# An antibody Fv against a four-helix bundle protein

The surface this antibody covers lies on a four-helix bundle protein from Idiomarina. It takes in the N-terminal tail, the helix that follows, and a helix near the C terminus, mixing lysine and arginine with glutamine and hydrophobic side chains. All structures and binding effects here come from computation, and none has been measured.

The target: MSYKKLRVWQGAMEIAVEVLRLAEPCRNFALVDQIRRSAISVPSNIAEGITRESEKEKNHFLNIAKASNAELETQLLIAMELGYFEQDVCKRLLQQQQKVNFQLHHLKNKVALKARPT

The starting Fv: VH: EVQLVESGGGLIQPGGSLRLSCVVSGFDLSNAQLSWIRQAPGKGLEWVSVIILADRTRYADSVKGRFTISRDSSQNTLYLQMNSLRAEDTAVYYCARLGLFSNAWGQGTLVTVSS VL: DIQMTQSPSPLSASVGDRVTITCQASQDILNSVNWYQQKPGKAPKLLIHDATSLEAGVPSRFSGSGSGTDFTFTISSLQPEDIATYYCQQGFTNELTFGGGTKVEIK

Numbering runs sequentially along each chain, without an antibody scheme. Binder residues are labelled heavy or light; unlabelled residues are the target's. Each mutant is built on the best design so far, the current lead, and compared with it.

## 1. Light T93→W

We begin with light T93→W, which is predicted to destabilize the complex severely. This CDR-L3 threonine rests against M1 and K5. With tryptophan, no reliable binding pose emerges, perhaps because the large ring cannot fit beside the target's tail. The starting design remains the current lead.

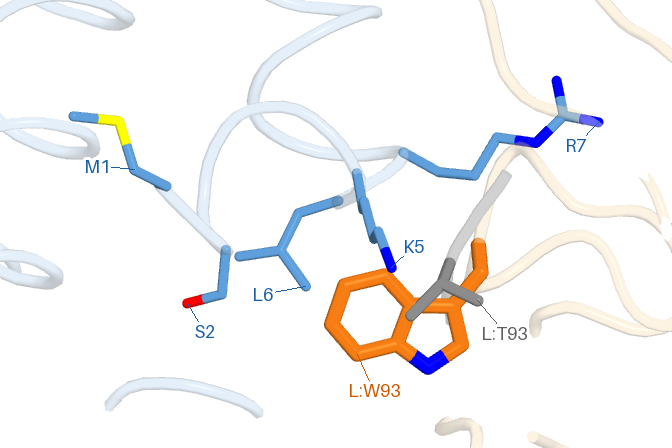
Light T93→W beside M1 and K5, with the old side chain gray, the new one orange and target residues blue. Here and below, any dashes link polar atoms that lie close in one sampled model; only those that persist from model to model count as bonds in the text.

## 2. Heavy D28→K

Heavy D28→K leaves predicted affinity about the same. This reverses a charge in CDR-H1, but neither side chain makes lasting contact with the target, which probably explains the indifference. We keep the aspartate.

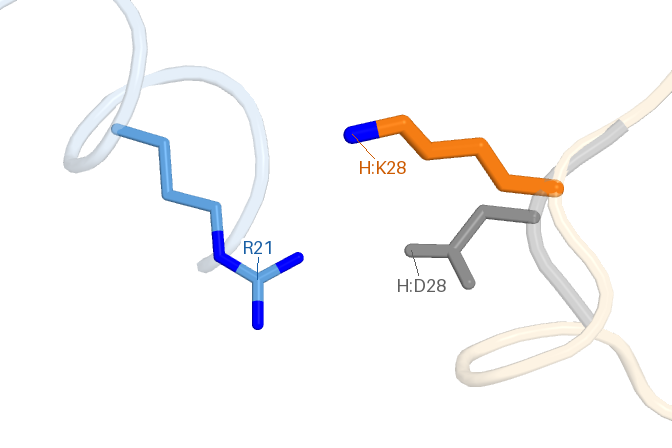
Heavy D28→K, shown with R21.

## 3. Light N94→D

Light N94→D is predicted to improve binding. The CDR-L3 asparagine lies against K5 and hydrogen-bonds to the K4 backbone. Aspartate gives up those contacts, preserves the main-chain bond with K5, and meets Q10 with a new hydrogen bond. Its negative charge plausibly suits the basic neighborhood too. This mutant becomes the current lead.

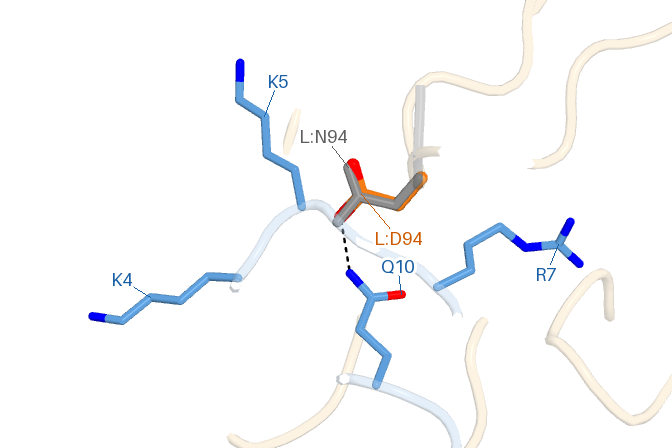
Light N94→D among K4, K5, R7 and Q10.

## 4. Light F92→Y

With light F92→Y, the ranking hardly moves. Either ring lies against M1 and L6, while this CDR-L3 backbone bonds to that of R7. Elsewhere, heavy F101 gains contact with E14, light N31 loses a hydrogen bond to H106, and light D94 packs less against Q10. The hydroxyl seems to add little, so phenylalanine stays.

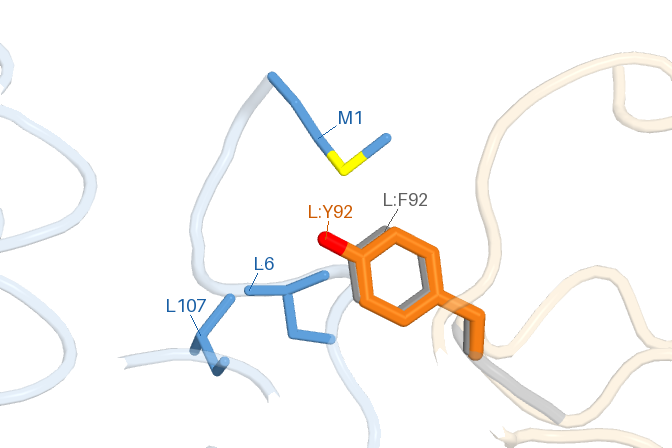
Light F92→Y with M1, L6 and L107.

## 5. Light G91→D and light T93→A

Together, light G91→D and light T93→A give a predicted loss. In CDR-L3, the aspartate forms a salt bridge with R7, replacing glycine's backbone hydrogen bond, while alanine keeps K5 but lets go of M1. Light L96 also loses its packing against R7, and light D94 against Q10. The bridge may not repay the disruption, though we cannot separate the mutations. Both are dropped.

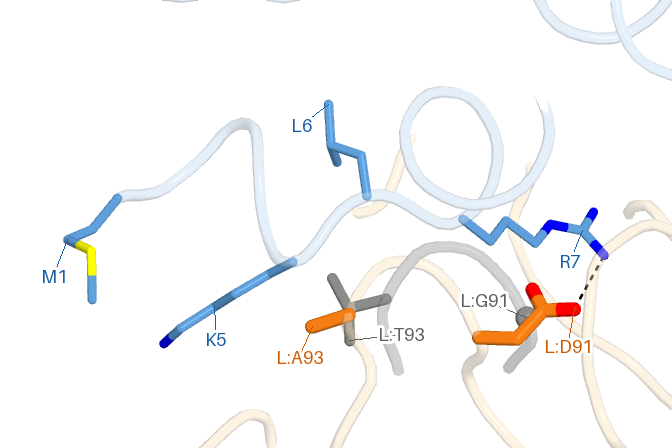
Light G91→D and light T93→A near M1, K5, L6 and R7.

## 6. Heavy L34→I

Heavy L34→I makes no appreciable difference to predicted binding. We are exchanging similar hydrophobic side chains at a CDR-H1 position where neither engages the target. The current lead stands.

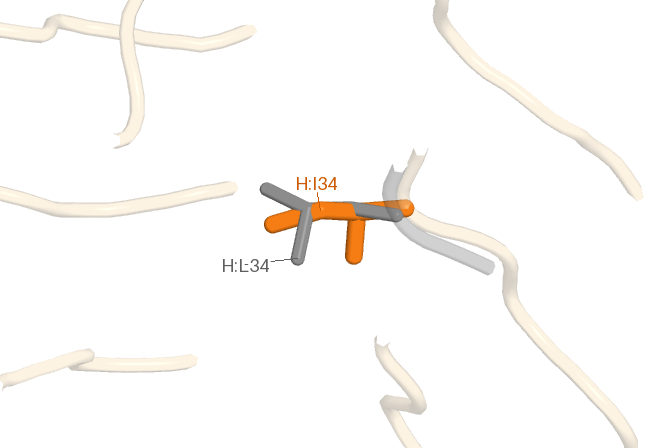
Heavy L34→I, with no target residue near enough to draw.

## 7. Heavy L100→E

For heavy L100→E, predicted affinity is much lower. The CDR-H3 leucine fits against G11 and Q103, spanning both helices. Glutamate hydrogen-bonds to Q103 but loses that packing, and the bonds from light D50 to Q103 and light G91 to R7 disappear. A charge is probably costly in this snug spot, so leucine stays.

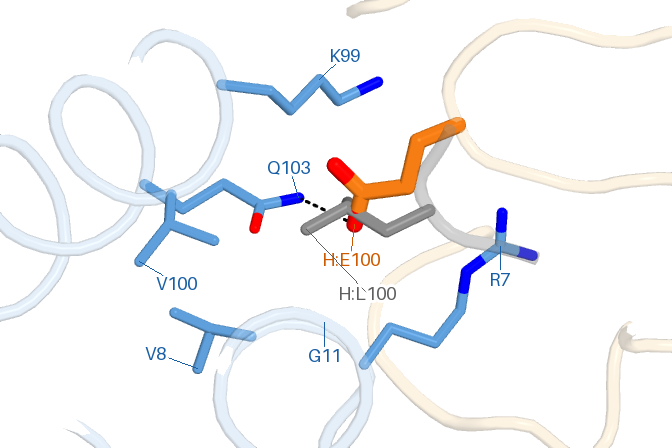
Heavy L100→E amid R7, G11, K99 and Q103.

## 8. Light N31→V

Light N31→V is predicted to stabilize the complex. In CDR-L1, asparagine touches H106 and hydrogen-bonds to it. Valine sacrifices the bond but contacts both H106 and F102. Covering these rings with a nonpolar side chain seems worth more than an exposed hydrogen bond, which competes with water. Valine joins the current lead.

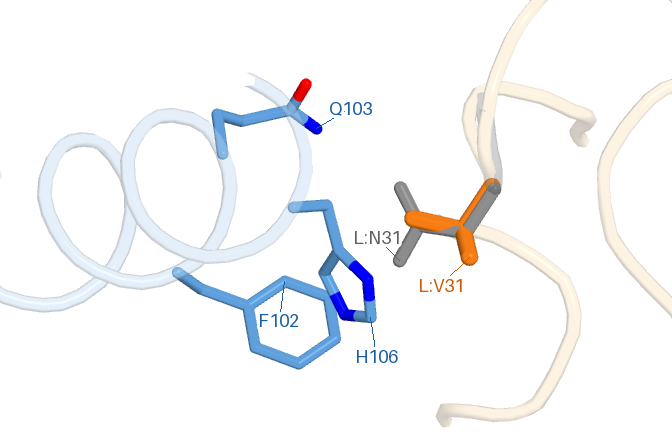
Light N31→V facing F102, Q103 and H106.

## 9. Heavy R58→D and heavy L100→D

The pair heavy R58→D and heavy L100→D ranks worse. In CDR-H2, aspartate turns a like-charge encounter with K5 into a salt bridge. In CDR-H3, aspartate holds on to K99 but loses leucine's contacts with G11 and Q103.

Heavy Q33 gains a hydrogen bond to R7, while heavy G99 loses its own; heavy F101 leaves I15, and light S32 no longer bonds to Q103. Given the glutamate result, we suspect heavy position 100, but neither mutation is isolated. We keep neither.

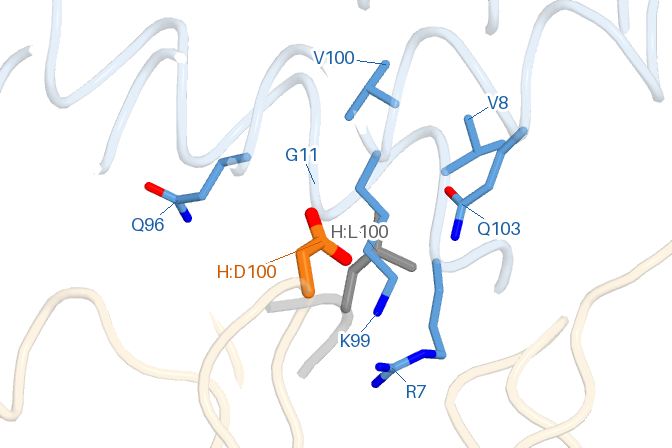
Heavy L100→D with R7, G11, K99 and Q103.

## 10. Light Q27→V

Light Q27→V is essentially neutral in the prediction. The CDR-L1 glutamine only grazes M1, and valine makes no persistent contact. Apparently little is at stake at this edge, and the current lead is unchanged.

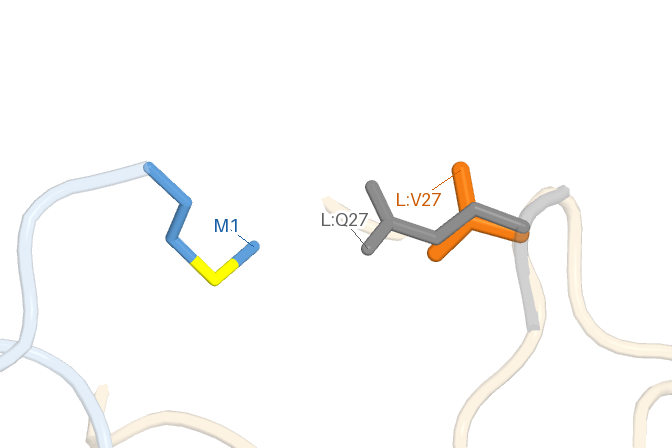
Light Q27→V near M1.

## 11. Heavy Q33→L

Heavy Q33→L ranks about level with the current lead. Both side chains merely brush R7 and Q10 from CDR-H1, while heavy L100 trades contact with G11 for V100. Added hydrophobicity seems to offer little without close packing, so glutamine remains.

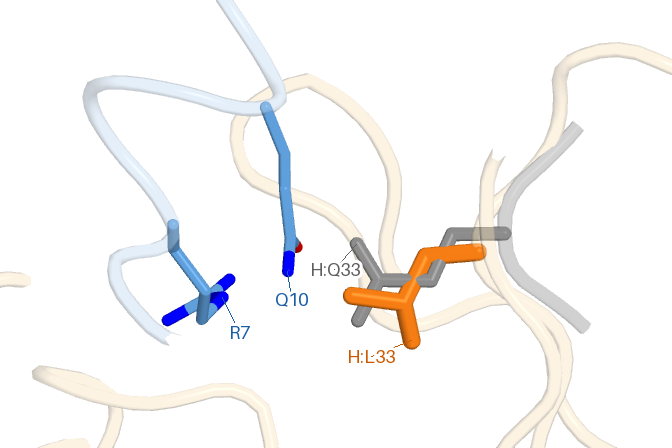
Heavy Q33→L beside R7 and Q10.

## 12. Light H49→E

Predicted affinity holds steady with light H49→E. This framework histidine hydrogen-bonds to K99, and glutamate makes a salt bridge instead. The added attraction may be offset by the cost of stripping water from the charges. We stay with histidine.

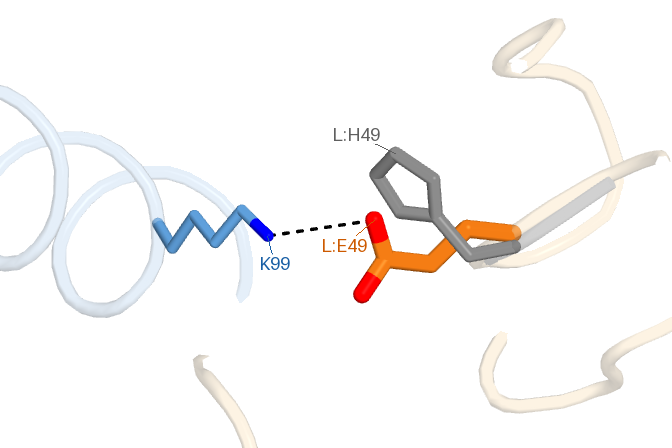
Light H49→E next to K99.

## 13. Light L30→R and light S32→D

Combining light L30→R with light S32→D is predicted to impair binding sharply. In the current lead's CDR-L1, leucine nestles against H106, L107 and K110, and serine hydrogen-bonds to Q103. The mutant has no trustworthy pose from which to read contacts. Arginine may suit that greasy patch beside a lysine poorly, but either mutation could be responsible. Both are discarded.

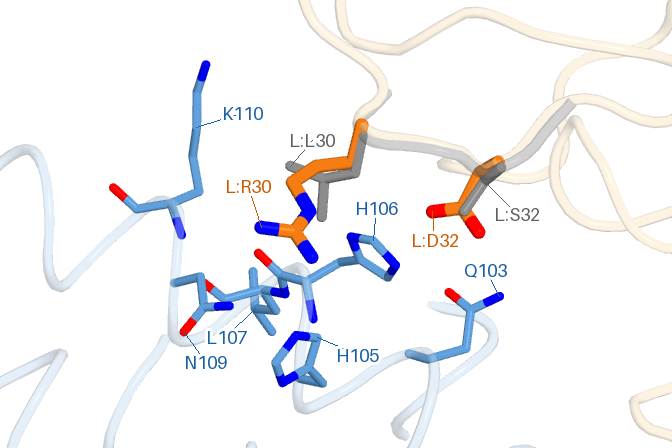
Light L30→R and light S32→D laid onto the earlier design's pose, near Q103, H106, L107 and K110.

## 14. Light D94→S and light E95→I

Light D94→S with light E95→I brings a large predicted loss. Serine retains the main-chain bond with K5 but loses aspartate's packing and its hydrogen bond to Q10. Isoleucine forfeits glutamate's salt bridge to K5, and heavy R58 also parts from that lysine. Removing both CDR-L3 acids likely weakens attraction to this basic stretch, though their shares are unknown. Both acids stay.

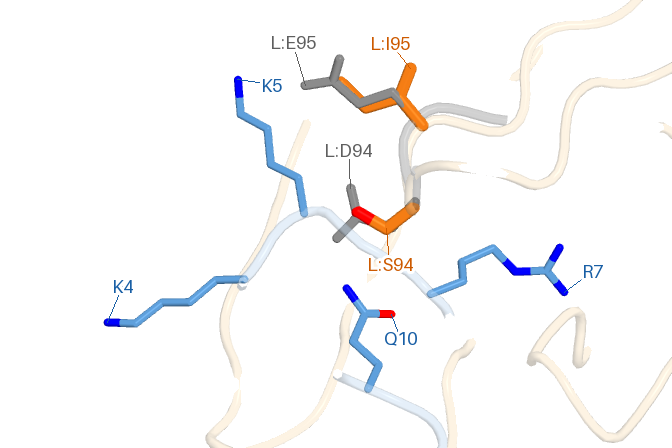
Light D94→S and light E95→I with K4, K5, R7 and Q10.

## 15. Heavy L98→Q and light L30→K

The mutant carrying heavy L98→Q and light L30→K ranks far worse. The CDR-H3 leucine ordinarily offers a backbone hydrogen bond to R7, and the CDR-L1 leucine covers H106, L107 and K110. Now the docking is too uncertain to interpret. A positive charge at light position 30 again accompanies a heavy predicted loss, which is suggestive, but again it has company. We retain both leucines.

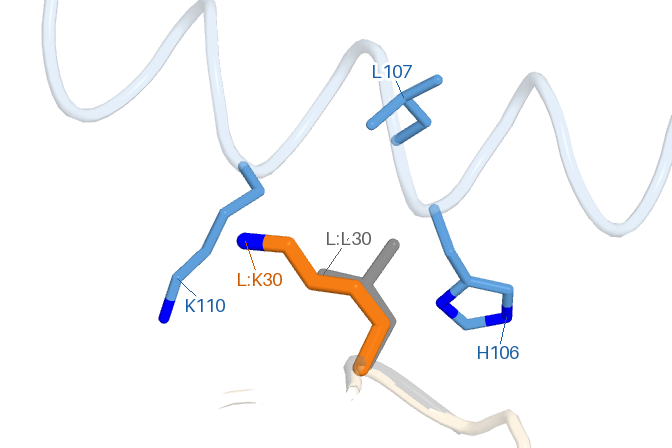
Light L30→K laid onto the earlier design's pose, beside H106, L107 and K110.

## 16. Heavy F101→Y and light D28→N

Predicted affinity is lower with heavy F101→Y and light D28→N. The CDR-H3 phenylalanine sits among G11, E14, I15, Q96, K99 and V100. Tyrosine keeps most of this, losing E14 and adding a hydrogen bond to the G11 backbone. In CDR-L1, asparagine gives up aspartate's salt bridge and only skims K110. The lost bridge or a crowded hydroxyl could explain the result. Neither mutation is kept.

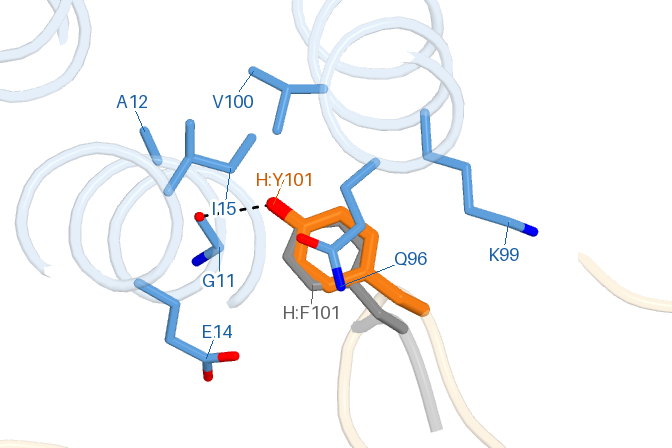
Heavy F101→Y surrounded by G11, E14, I15, Q96, K99 and V100.

## 17. Light S32→T and light S53→K

Light S32→T and light S53→K together yield a predicted gain. In CDR-L1, threonine leans on Q103 where serine made a hydrogen bond. In CDR-L2, lysine reaches F102 from a position previously out of contact. Packing also appears between heavy L53 and W9, light H49 and K99, and light D50 and Q103, while light D94 packs less against Q10. Broader coverage may explain the gain, though neither mutation can claim it alone. Both enter the current lead.

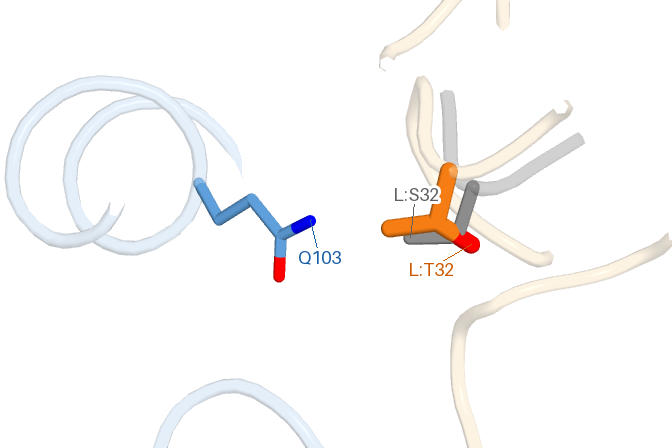
Light S32→T against Q103.

## 18. Light D94→Q

Light D94→Q is predicted to destabilize the complex. Glutamine preserves the K5 contacts but loses the hydrogen bond to Q10. Heavy L53, heavy L100 and heavy F101 also slip from W9, R7 and E14, respectively. Like asparagine and serine here, glutamine lacks both the charge and the Q10 bond, suggesting that these underlie aspartate's advantage. Aspartate stays.

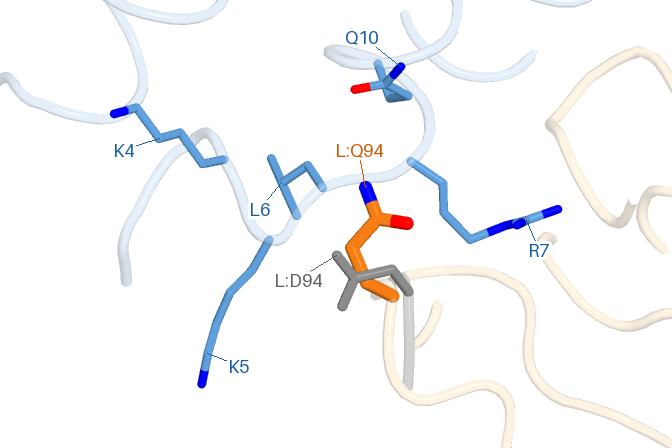
Light D94→Q among K4, K5, R7 and Q10.

## What this target wants

The best design overall is mutant 17, carrying light N31→V, light S32→T, light S53→K and light N94→D. It ranks far better than the start, and its predicted interface is confident.

The final Fv: VH: EVQLVESGGGLIQPGGSLRLSCVVSGFDLSNAQLSWIRQAPGKGLEWVSVIILADRTRYADSVKGRFTISRDSSQNTLYLQMNSLRAEDTAVYYCARLGLFSNAWGQGTLVTVSS VL: DIQMTQSPSPLSASVGDRVTITCQASQDILVTVNWYQQKPGKAPKLLIHDATKLEAGVPSRFSGSGSGTDFTFTISSLQPEDIATYYCQQGFTDELTFGGGTKVEIK

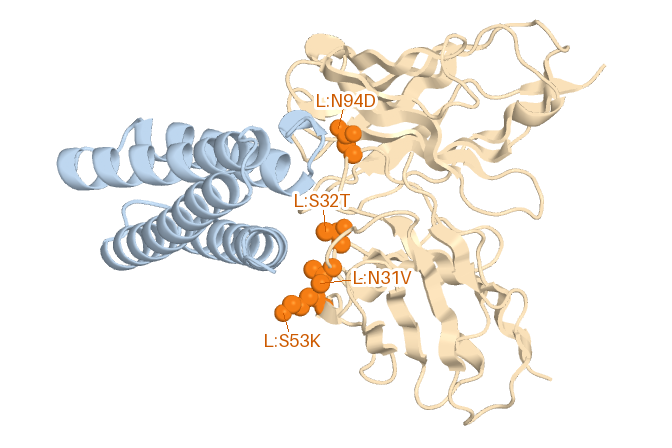
The whole final complex, with the target pale blue, the binder pale orange and side chains that differ from the start as orange spheres.

At the target's basic N-terminal end, the predictions favor aspartate at light 94, bonding to Q10, with light E95 retained beside it. R7 is held by backbone hydrogen bonds from heavy L98, heavy G99, light G91 and light F92. An aromatic ring at light 92 covers M1 and L6, while light 93 does well with modest threonine.

Across the helices, they favor hydrophobic packing: heavy L100 and heavy F101 between the two, light L30 against H106, L107 and K110, and light V31 against F102 and H106. Light T32 and light K53, as a pair, extend coverage of Q103 and F102, with light D50 bonding to Q103 and light D28 bridging to K110.

The predictions argue against tryptophan at light 93, acids at heavy 100, losing the aspartate at light 94 and, less certainly, positive charges at light 30. Peripheral swaps change little, and even on this basic surface, a new salt bridge is no guarantee of a predicted gain, especially when packing or backbone bonds are lost with it.